# Designing a nanobody against a methyltransferase

The target is a methyltransferase from Gammaproteobacteria.

Target sequence, possibly a single domain: NPTTLYDVGGNTGKWALRCCKYNENIAVTLLDLPQQIILAKENIANAGFSARIDFHAVDMLSDASLPGEADIWWMSQFLDCFSPEQIISILSKIASVMKPGAKLCIMELFWDAQRFEATSFSLNASSLYFTCMANGNSRFYSAEKFYEYLNKAGFQVAERHDNLGVGHTLLICQKK

Starting nanobody, numbered sequentially along the chain: EVQLVESGGGLVQAGGSLRLSCVASGITSLSFMMAWYRQPPGNERDWVATILLDSTFYADSVKGRFTVSRDNAKNTLYLQMNSLEPEDTATYYCWDLLNSIWGQGTLVTVSS

Predicted starting complex, target first:
């Protein structure tokens, strides 16, 4: 059986495509706003991967229910576009549907995890631009605060990897 | 049952090279995220390198000297270690983050 991954806030589909190109045994569902899904579908079709990637249009701040079948919930630079209350709400929603044994993977640039100086961050500007502009929030959080939010939403951090790329941290989380 | 088995450790002189292997069994493919850690004698386990899909990341202490790679057909993760220093002496472990599994480790000793 393939590993199932939800690419939360997957934007234009670039991460989803990398996952599928890497491994035939990974099945990806991209979760994003309806307008982002339109763009992602075009990109994925042009790359020839329409049969490998599913889509779920959702506003994570809404009351809409989420599918819960994934082994991995991947959130790269998604949560940093939301307020603390919104982050806890999104995480609580995921916790309520997430199957036992699944992993929540959060990739963020945390200011308290930087070494000697603030590292310039080079984002996929169109990806961050759409997500942040749609929500109206954009900020850099501390890892300390994210631990607090995760704990309130019923998650614990099982693994942490700092200094990835230009200073990103990957948190691998599990339900308590 | 998923198992990770490291090999390729040994005694090497400073400036030398070693290639570590981590073979996974009990799965059809390696996780898309695998890592190497090391534990120096009397110290805590330290992160060395991570491979995430086709992207690689390294601790500053090994950057430019170590290379992580994988062969998915053989379910094998590699760590090529060049320009070895005595400070690289440690037991090296591979870690499969998706399956939450550590290997048993392979000892690397770098003599001055």
């Amino acid at each position: 059986n393939p590993t199932t991954l939800y690419d939360v806030g997957g934007n234009t589909g670039k991460w989803a495509l990398r996952c599928c190109k890497y491994n035939e045994n990974i099945a990806v569902t991209l979760l994003d706003l309806p307008q982002q899904i339109i763009l992602a579908k075009e990109n994925i079709a042009n790359a020839g991967f329409s049969a490998r990637i599913d889509f779920h249009a959702v506003d994570m701040l809404s009351d809409a229910s989420l599918p819960g079948e994934a082994d991995i919930w991947w959130m790269s630079q998604f949560l940093d576009c939301f307020s603390p209350e919104q982050i806890i709400s999104i995480l609580s929603k995921i916790a309520s549907v997430m199957k036992p044994g699944a992993k929540l993977c959060i990739m963020e640039l945390f200011w308290d995890a930087q070494r000697f100086e603030a590292t310039s961050f080079s984002l996929n500007a169109s990806s961050l631009y759409f997500t942040c502009m749609a929500n109206g929030n954009s900020r850099f959080y501390s890892a300390e605060k994210f631990y607090e939010y995760l704990n309130k939403a019923g998650f614990q951090v099982a693994e942490r990897h700092d200094n990835l790329g230009v200073g990103h941290t990957l948190l691998i989380c599990q339900k308590k | 049952e998923v198992q990770l088995v490291e090999s390729g450790g040994g005694l090497v002189q400073a400036g030398g090279s070693l290639r570590l292997s981590c073979v996974a069994s009990g799965i059809t493919s390696l996780s898309f995220m695998m890592a190497w850690y090391r534990q120096p004698p009397g110290n805590e386990r330290d992160w060395v390198a991570t491979i995430l899909l086709d992207s690689t990341f390294y601790a500053d202490s090994v950057k430019g000297r170590f290379t992580v790679s994988r062969d998915n057909a053989k379910n094998t993760l590699y760590l090529q270690m060049n320009s070895l220093e005595p400070e690289d002496t440690a037991t090296y472990y591979c870690w499969d983050l998706l399956n939450s599994i550590w290997g048993q480790g392979t000892l690397v000793t770098v003599s001055s």

Every structure and binding outcome here comes from prediction, not measurement.

## The CDR2 loop and its surroundings

The binder's S55 forms a hydrogen bond with target R18. What does S55D do?

The variant ranks about the same as the starting design, which remains the running best. D55 makes a salt bridge with R18, but the attraction may be offset by the cost of drawing charged groups away from water.

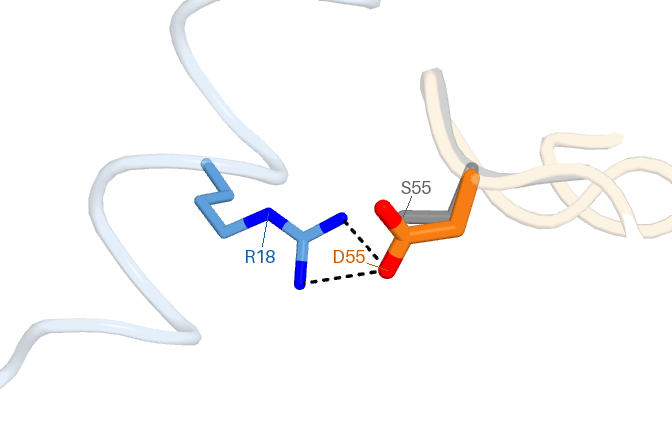
S55D beside target R18, with the old side chain in gray, the new one in orange and the target in blue. Each close-up shows one of several predicted models, with close polar atoms joined by dashes; the discussion ignores those that don't recur across predictions.

Binder T50 grazes target H161, while binder F57 rests against target L164 and G165. How do T50V and F57V fare together?

Predicted binding is far weaker, so neither is kept. The variant cannot be placed reliably on the target. Losing the broad ring at 57 or the hydroxyl at 50 could be responsible.

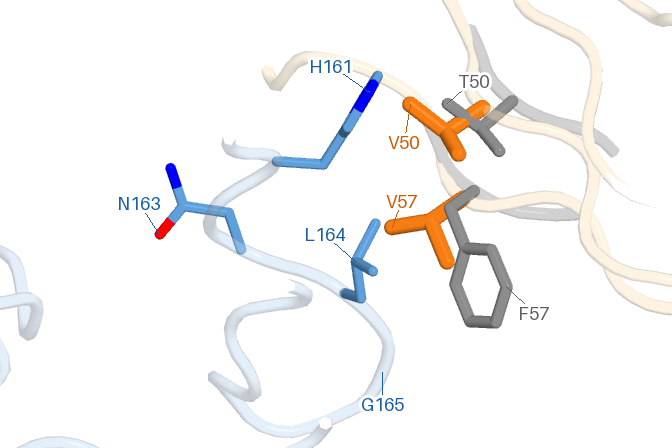
T50V and F57V laid onto the earlier pose, near target H161, N163, L164 and G165.

What if the same ring, lying against target L164 and G165, gains a hydroxyl through F57Y?

The ranking hardly moves, and the running best stands. Y57 meets the same residues, suggesting that the ring provides the contact and the hydroxyl adds little.

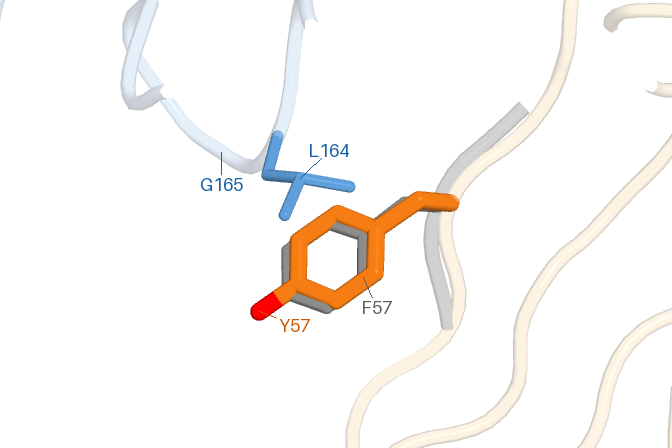
F57Y next to target L164 and G165.

## CDR3 alongside CDR2

Binder S55 hydrogen-bonds to target R18, and binder L98, in CDR3, touches target I72. What follows from S55Y with L98K?

Expected binding is about the same, and the pair is set aside. Y55 lies against R18 and keeps a hydrogen bond to it, while K98 leaves I72 to touch and hydrogen-bond with target T3. The new contacts may simply balance the old.

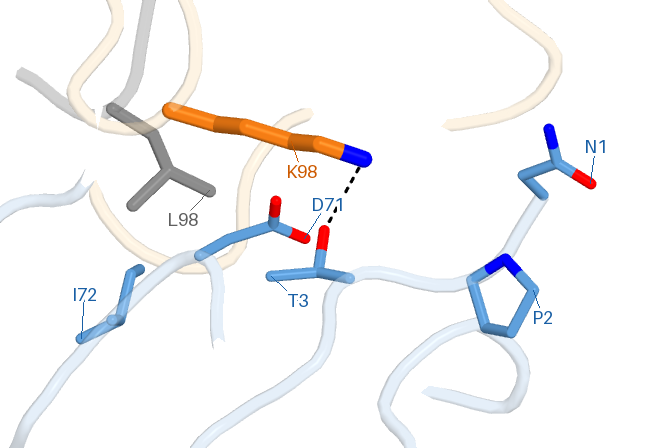
L98K among target N1, P2, T3, D71 and I72.

Binder L97 sits against target E159 and I172. Does shortening it with L97V matter?

This variant ranks level with the running best, so leucine stays. V97 only brushes those residues, which suggests that close contact here is not essential in the starting design.

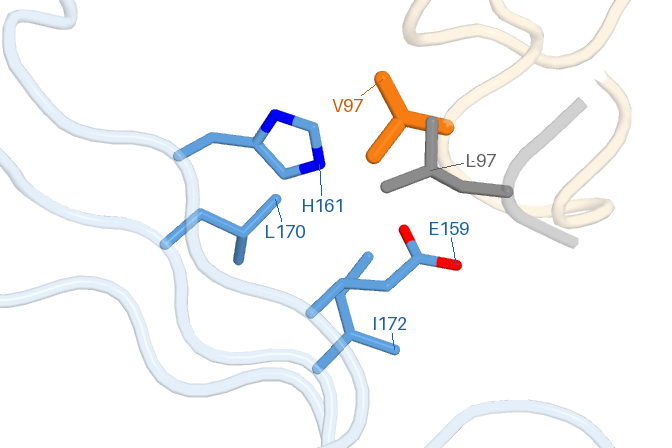
L97V with target E159, H161, L170 and I172.

Binder S55 still meets target R18, binder F57 meets target L164 and G165, and binder L98 meets target I72. What happens when S55D, F57Y and L98N are combined?

The variant is predicted to bind more tightly and becomes the running best. D55 forms a salt bridge with R18 as binder D54 loses its own, Y57 keeps the ring's contacts, and N98 touches and hydrogen-bonds to target T3. S55D and F57Y each changed little alone, so a small polar side chain beside T3 may be what helps. L98N is never tested alone, however, and the mutations could depend on one another.

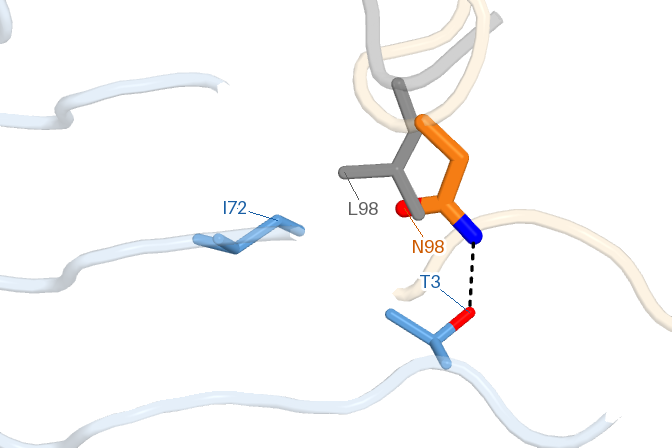
L98N near target T3 and I72.

Binder D54 now skims target R18 and Y22, binder D55 pairs with R18, and binder S100 only just reaches target K103. How does the combination of D54G, D55T and S100F rank?

It ranks worse and is dropped. G54 grazes Y22, T55 finds no steady partner, and F100 leans on K103. Binder F32 gains contact with target N23, while binder N72 loses a hydrogen bond to target Y22. Removing both negative charges near R18 plausibly costs more than the new ring supplies, though the effects cannot be separated.

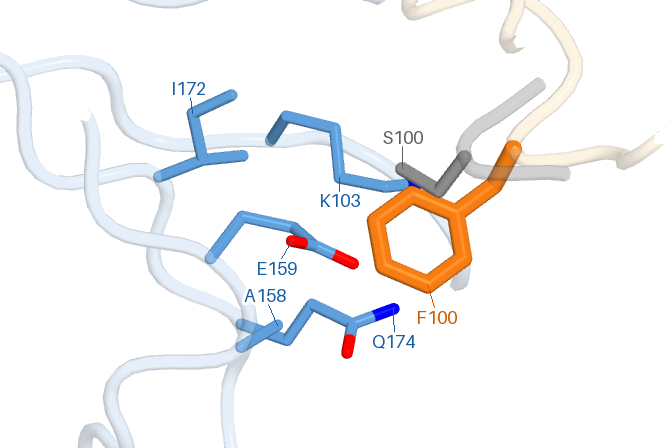
S100F amid target K103, A158, E159, I172 and Q174.

## The hydrophobic patch and its rim

In CDR1, binder F32 nestles among target L5, Y22, I26 and I72. In CDR3, binder W95 lies against target E159 and I172. What comes of F32M with W95I?

A much weaker binder is expected, with no dependable bound arrangement, and both mutations are discarded. Each replaces a rigid aromatic ring with an aliphatic chain, so either or both may leave the surfaces poorly matched.

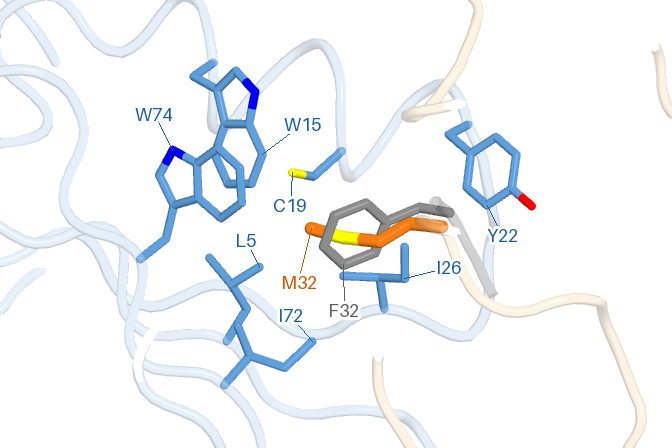
F32M surrounded by target L5, W15, C19, Y22, I26, I72 and W74.

Binder L52 touches the rings of target W15 and W74. What is the effect of L52T?

The variant is predicted to bind more weakly, so leucine remains. T52 reaches W15 but not W74, and binder M33 trades target H161 for W74. These tryptophans probably prefer a larger, wholly nonpolar neighbor.

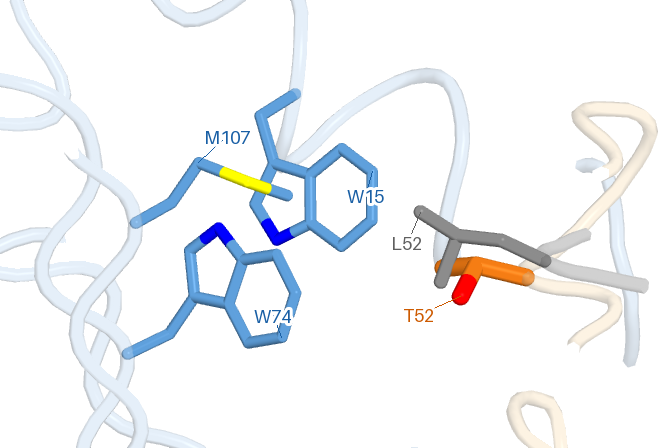
L52T beside target W15, W74 and M107.

Binder S29, in CDR1, hydrogen-bonds to target N25. How does S29F compare?

It ranks better and joins the running best. F29 gives up the hydrogen bond but spreads across target N1, P2 and N25. Covering this surface at the start of the target chain seems worth more than a polar bond for which water can compete.

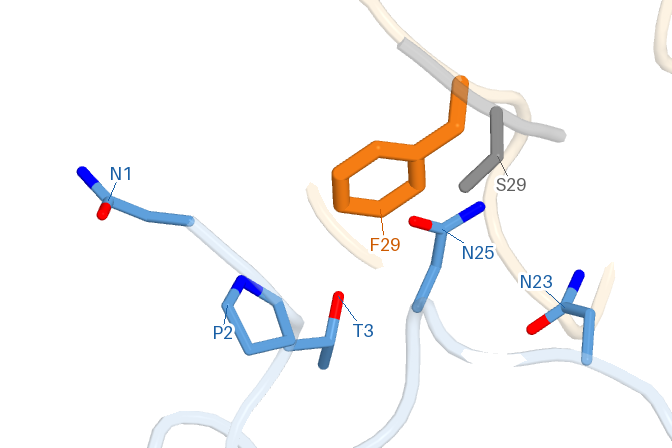
S29F with target N1, P2, T3, N23 and N25.

Binder L53 fits against W15, R18, C19 and Y22 along a target helix. What does its isomer do in L53I?

Predicted binding weakens, and the mutation is left behind. I53 touches the same residues. Binder F29 exchanges target P2 for N23 and I26, and the backbone of binder L30 gains a hydrogen bond to Y22. These contacts do not explain the decline, though branching nearer the backbone may suit the helix less well.

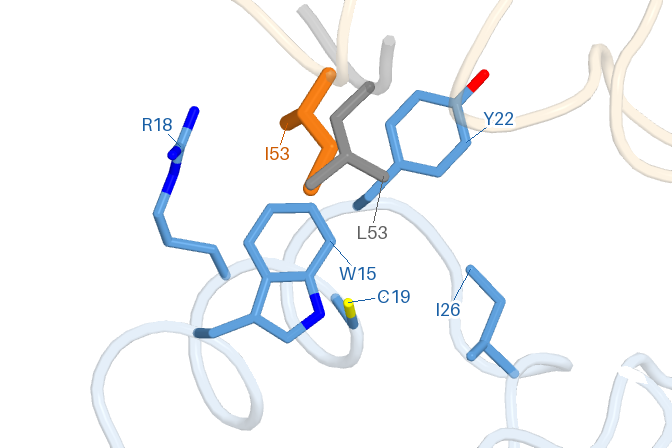
L53I facing target W15, R18, C19, Y22 and I26.

Binder F32 contacts target L5, I26 and I72; binder L52 contacts target W15 and W74; and binder L97 now contacts target I72, K103, C105 and I172. What results from F32V, L52G and L97P together?

The variant ranks far worse and is not kept. Its position on the target is too uncertain to assign contacts. The mutations at 32 and 52 probably hollow out the hydrophobic interface, and proline may distort CDR3, but no single one can be blamed.

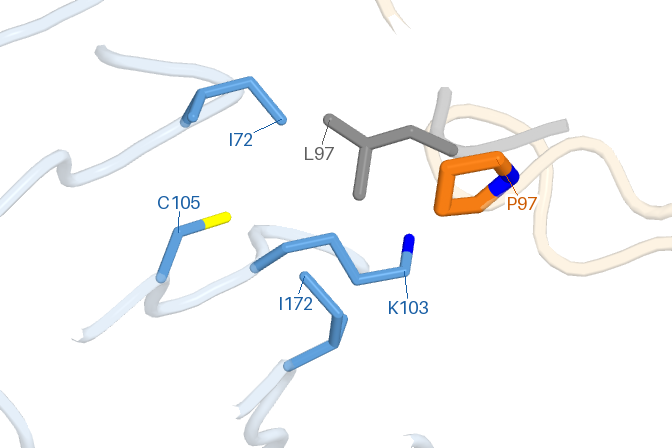
L97P superimposed on the earlier pose, with target I72, K103, C105 and I172.

Binder M33 rests against target H161 and L170. What does M33L change?

This variant is expected to be a stronger binder and takes over as the running best. L33 settles against target W74, while Y37 in the binder's framework stops packing against H161. Leucine, compact and less flexible than methionine, may fit more readily beside the tryptophan.

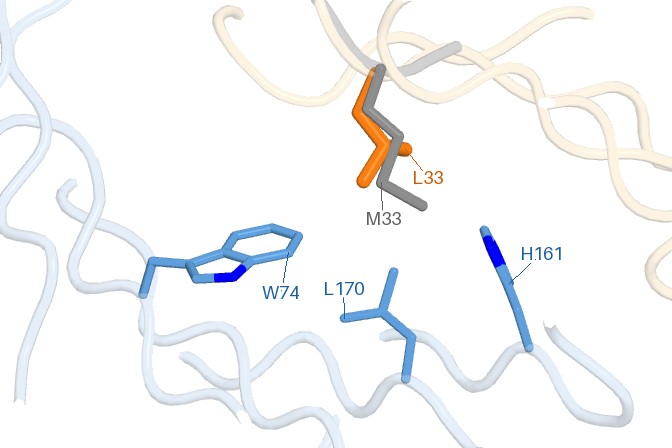
M33L near target W74, H161 and L170.

Binder L53 still lies along target W15, R18, C19 and Y22. How does an aromatic ring fare there, in L53F?

The ranking is worse, so L53 is retained. F53 keeps the same partners, and binder F32 and R70 gain packing against Y22. Meanwhile, binder F29, L52 and D54 lose contact with target P2, W74 and Y22, respectively. The ring may displace its neighbors, and together with L53I this points to a site that favors leucine's particular shape.

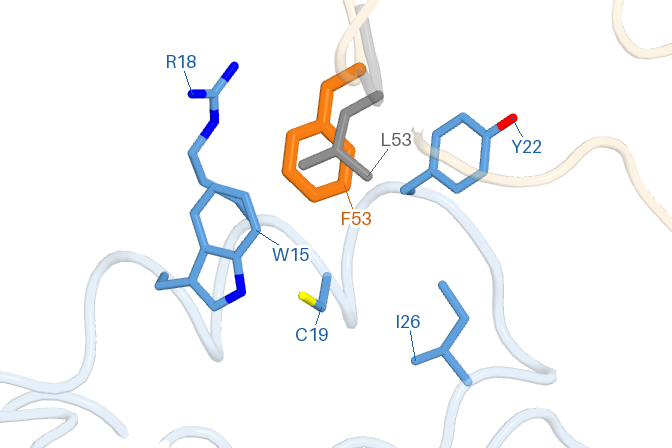
L53F alongside target W15, R18, C19, Y22 and I26.

Binder F29 covers target N1, P2 and N25, and binder L52 spans target W15 and W74. Where do F29G and L52A leave the design?

It is predicted to bind far more weakly, and the running best is unchanged. No trustworthy model of the complex emerges. Both mutations remove nonpolar bulk where earlier variants suggest it matters, though their shares of the loss are unknown.

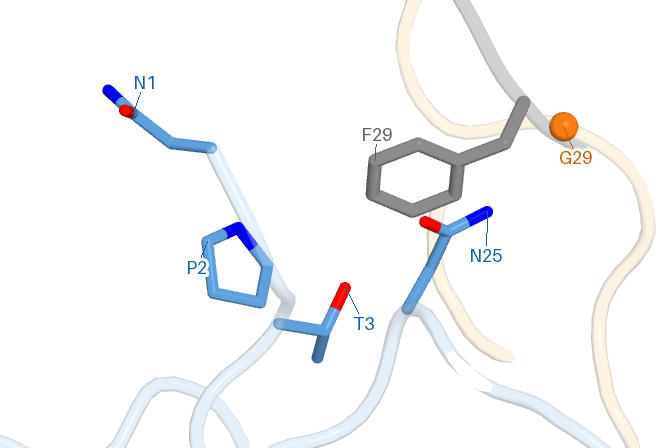
F29G by target N1, P2, T3 and N25.

## The target's strands and the L164 loop

Binder L52 adjoins target W15 and W74, and binder S100 now hydrogen-bonds to target K103. What do L52I and S100Y do as a pair?

Tighter binding is predicted, and both are carried forward. I52 keeps contact with both tryptophans. Y100 lies across target K103, A158 and E159 and hydrogen-bonds to E159, while the backbone of binder L97 gains a hydrogen bond to K103. Tyrosine's ring and hydroxyl offer a plausible explanation, but neither mutation is tested alone.

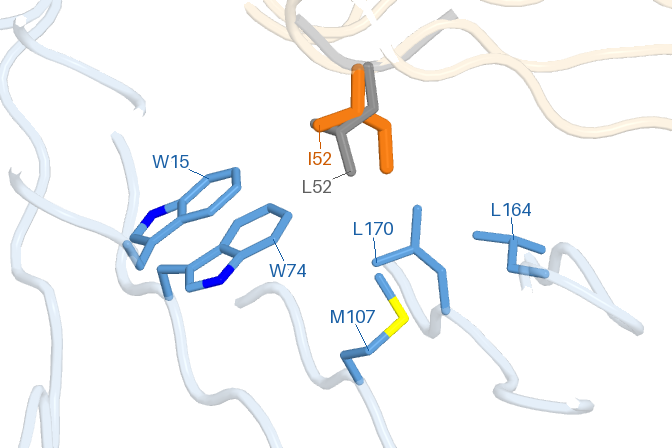
L52I among target W15, W74, M107, L164 and L170.

Binder Y57 lies over target L164 and G165. Does Y57H make a difference?

The variant ranks about the same, and tyrosine stays. H57 touches only L164, and W47 in the binder's framework loses its contact with that residue. The site appears to accept several kinds of flat ring.

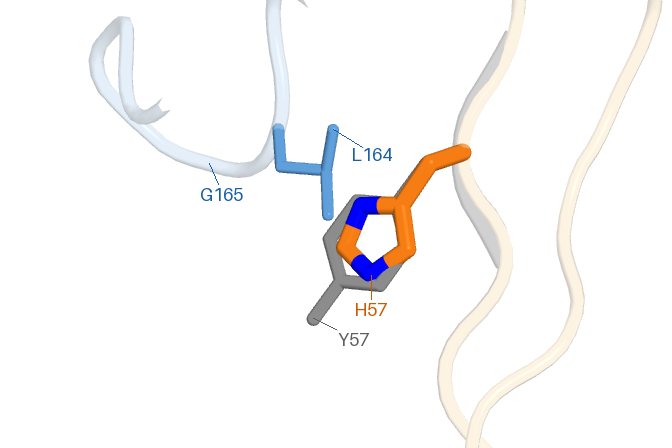
Y57H beside target L164 and G165.

Binder L33 now touches target W74 and L170. What happens with L33W?

The result is expected to be a far weaker binder, so leucine is kept. The prediction settles on no reliable placement. Methionine and leucine both fit here, so tryptophan is probably too bulky for the space.

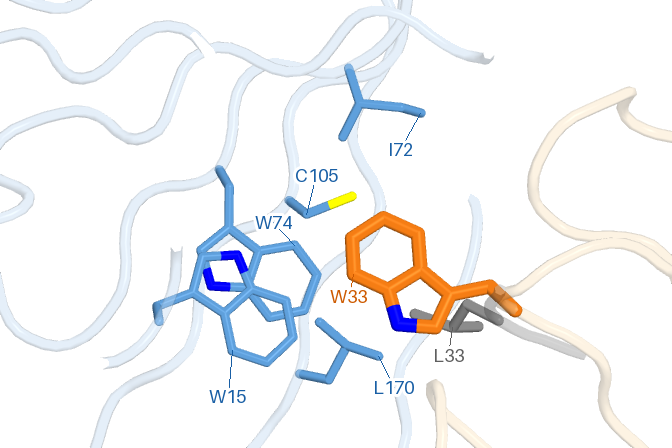
L33W overlaid on the earlier pose, with target W15, I72, W74, C105 and L170.

## The whole interface

The overall best design carries S29F, M33L, L52I, S55D, F57Y, L98N and S100Y. It ranks far better than the start, and its interface is predicted with confidence.

Final sequence: EVQLVESGGGLVQAGGSLRLSCVASGITFLSFLMAWYRQPPGNERDWVATIILDDTYYADSVKGRFTVSRDNAKNTLYLQMNSLEPEDTATYYCWDLNNYIWGQGTLVTVSS

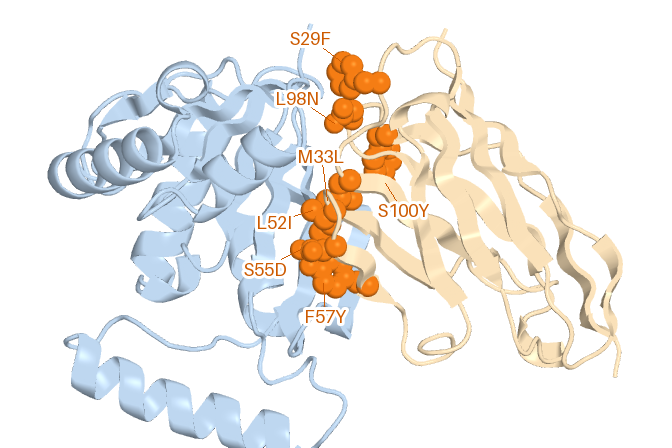
The final complex, with the target in pale blue, the binder in pale orange and side chains that differ from the start as orange spheres.

The predictions favor a closely fitted nonpolar center. That means phenylalanine at binder position 32 against target L5, I26, I72 and W74, leucine at 33 beside W74 and L170, leucine or isoleucine at 52 reaching W15 and W74, and leucine at 53 along the target helix.

Around that center, they favor aromatic side chains: binder F29 over the start of the target chain and a ring at 57 by target L164. Evidence from combined mutations also supports binder W95 and Y100 near target E159, an acidic residue near target R18, and binder N98 beside target T3.

They disfavor a small or polar residue at binder position 52, isoleucine or phenylalanine at 53, tryptophan at 33, and combinations that strip aromatic rings from the interface. A new salt bridge or hydrogen bond does not by itself ensure tighter predicted binding.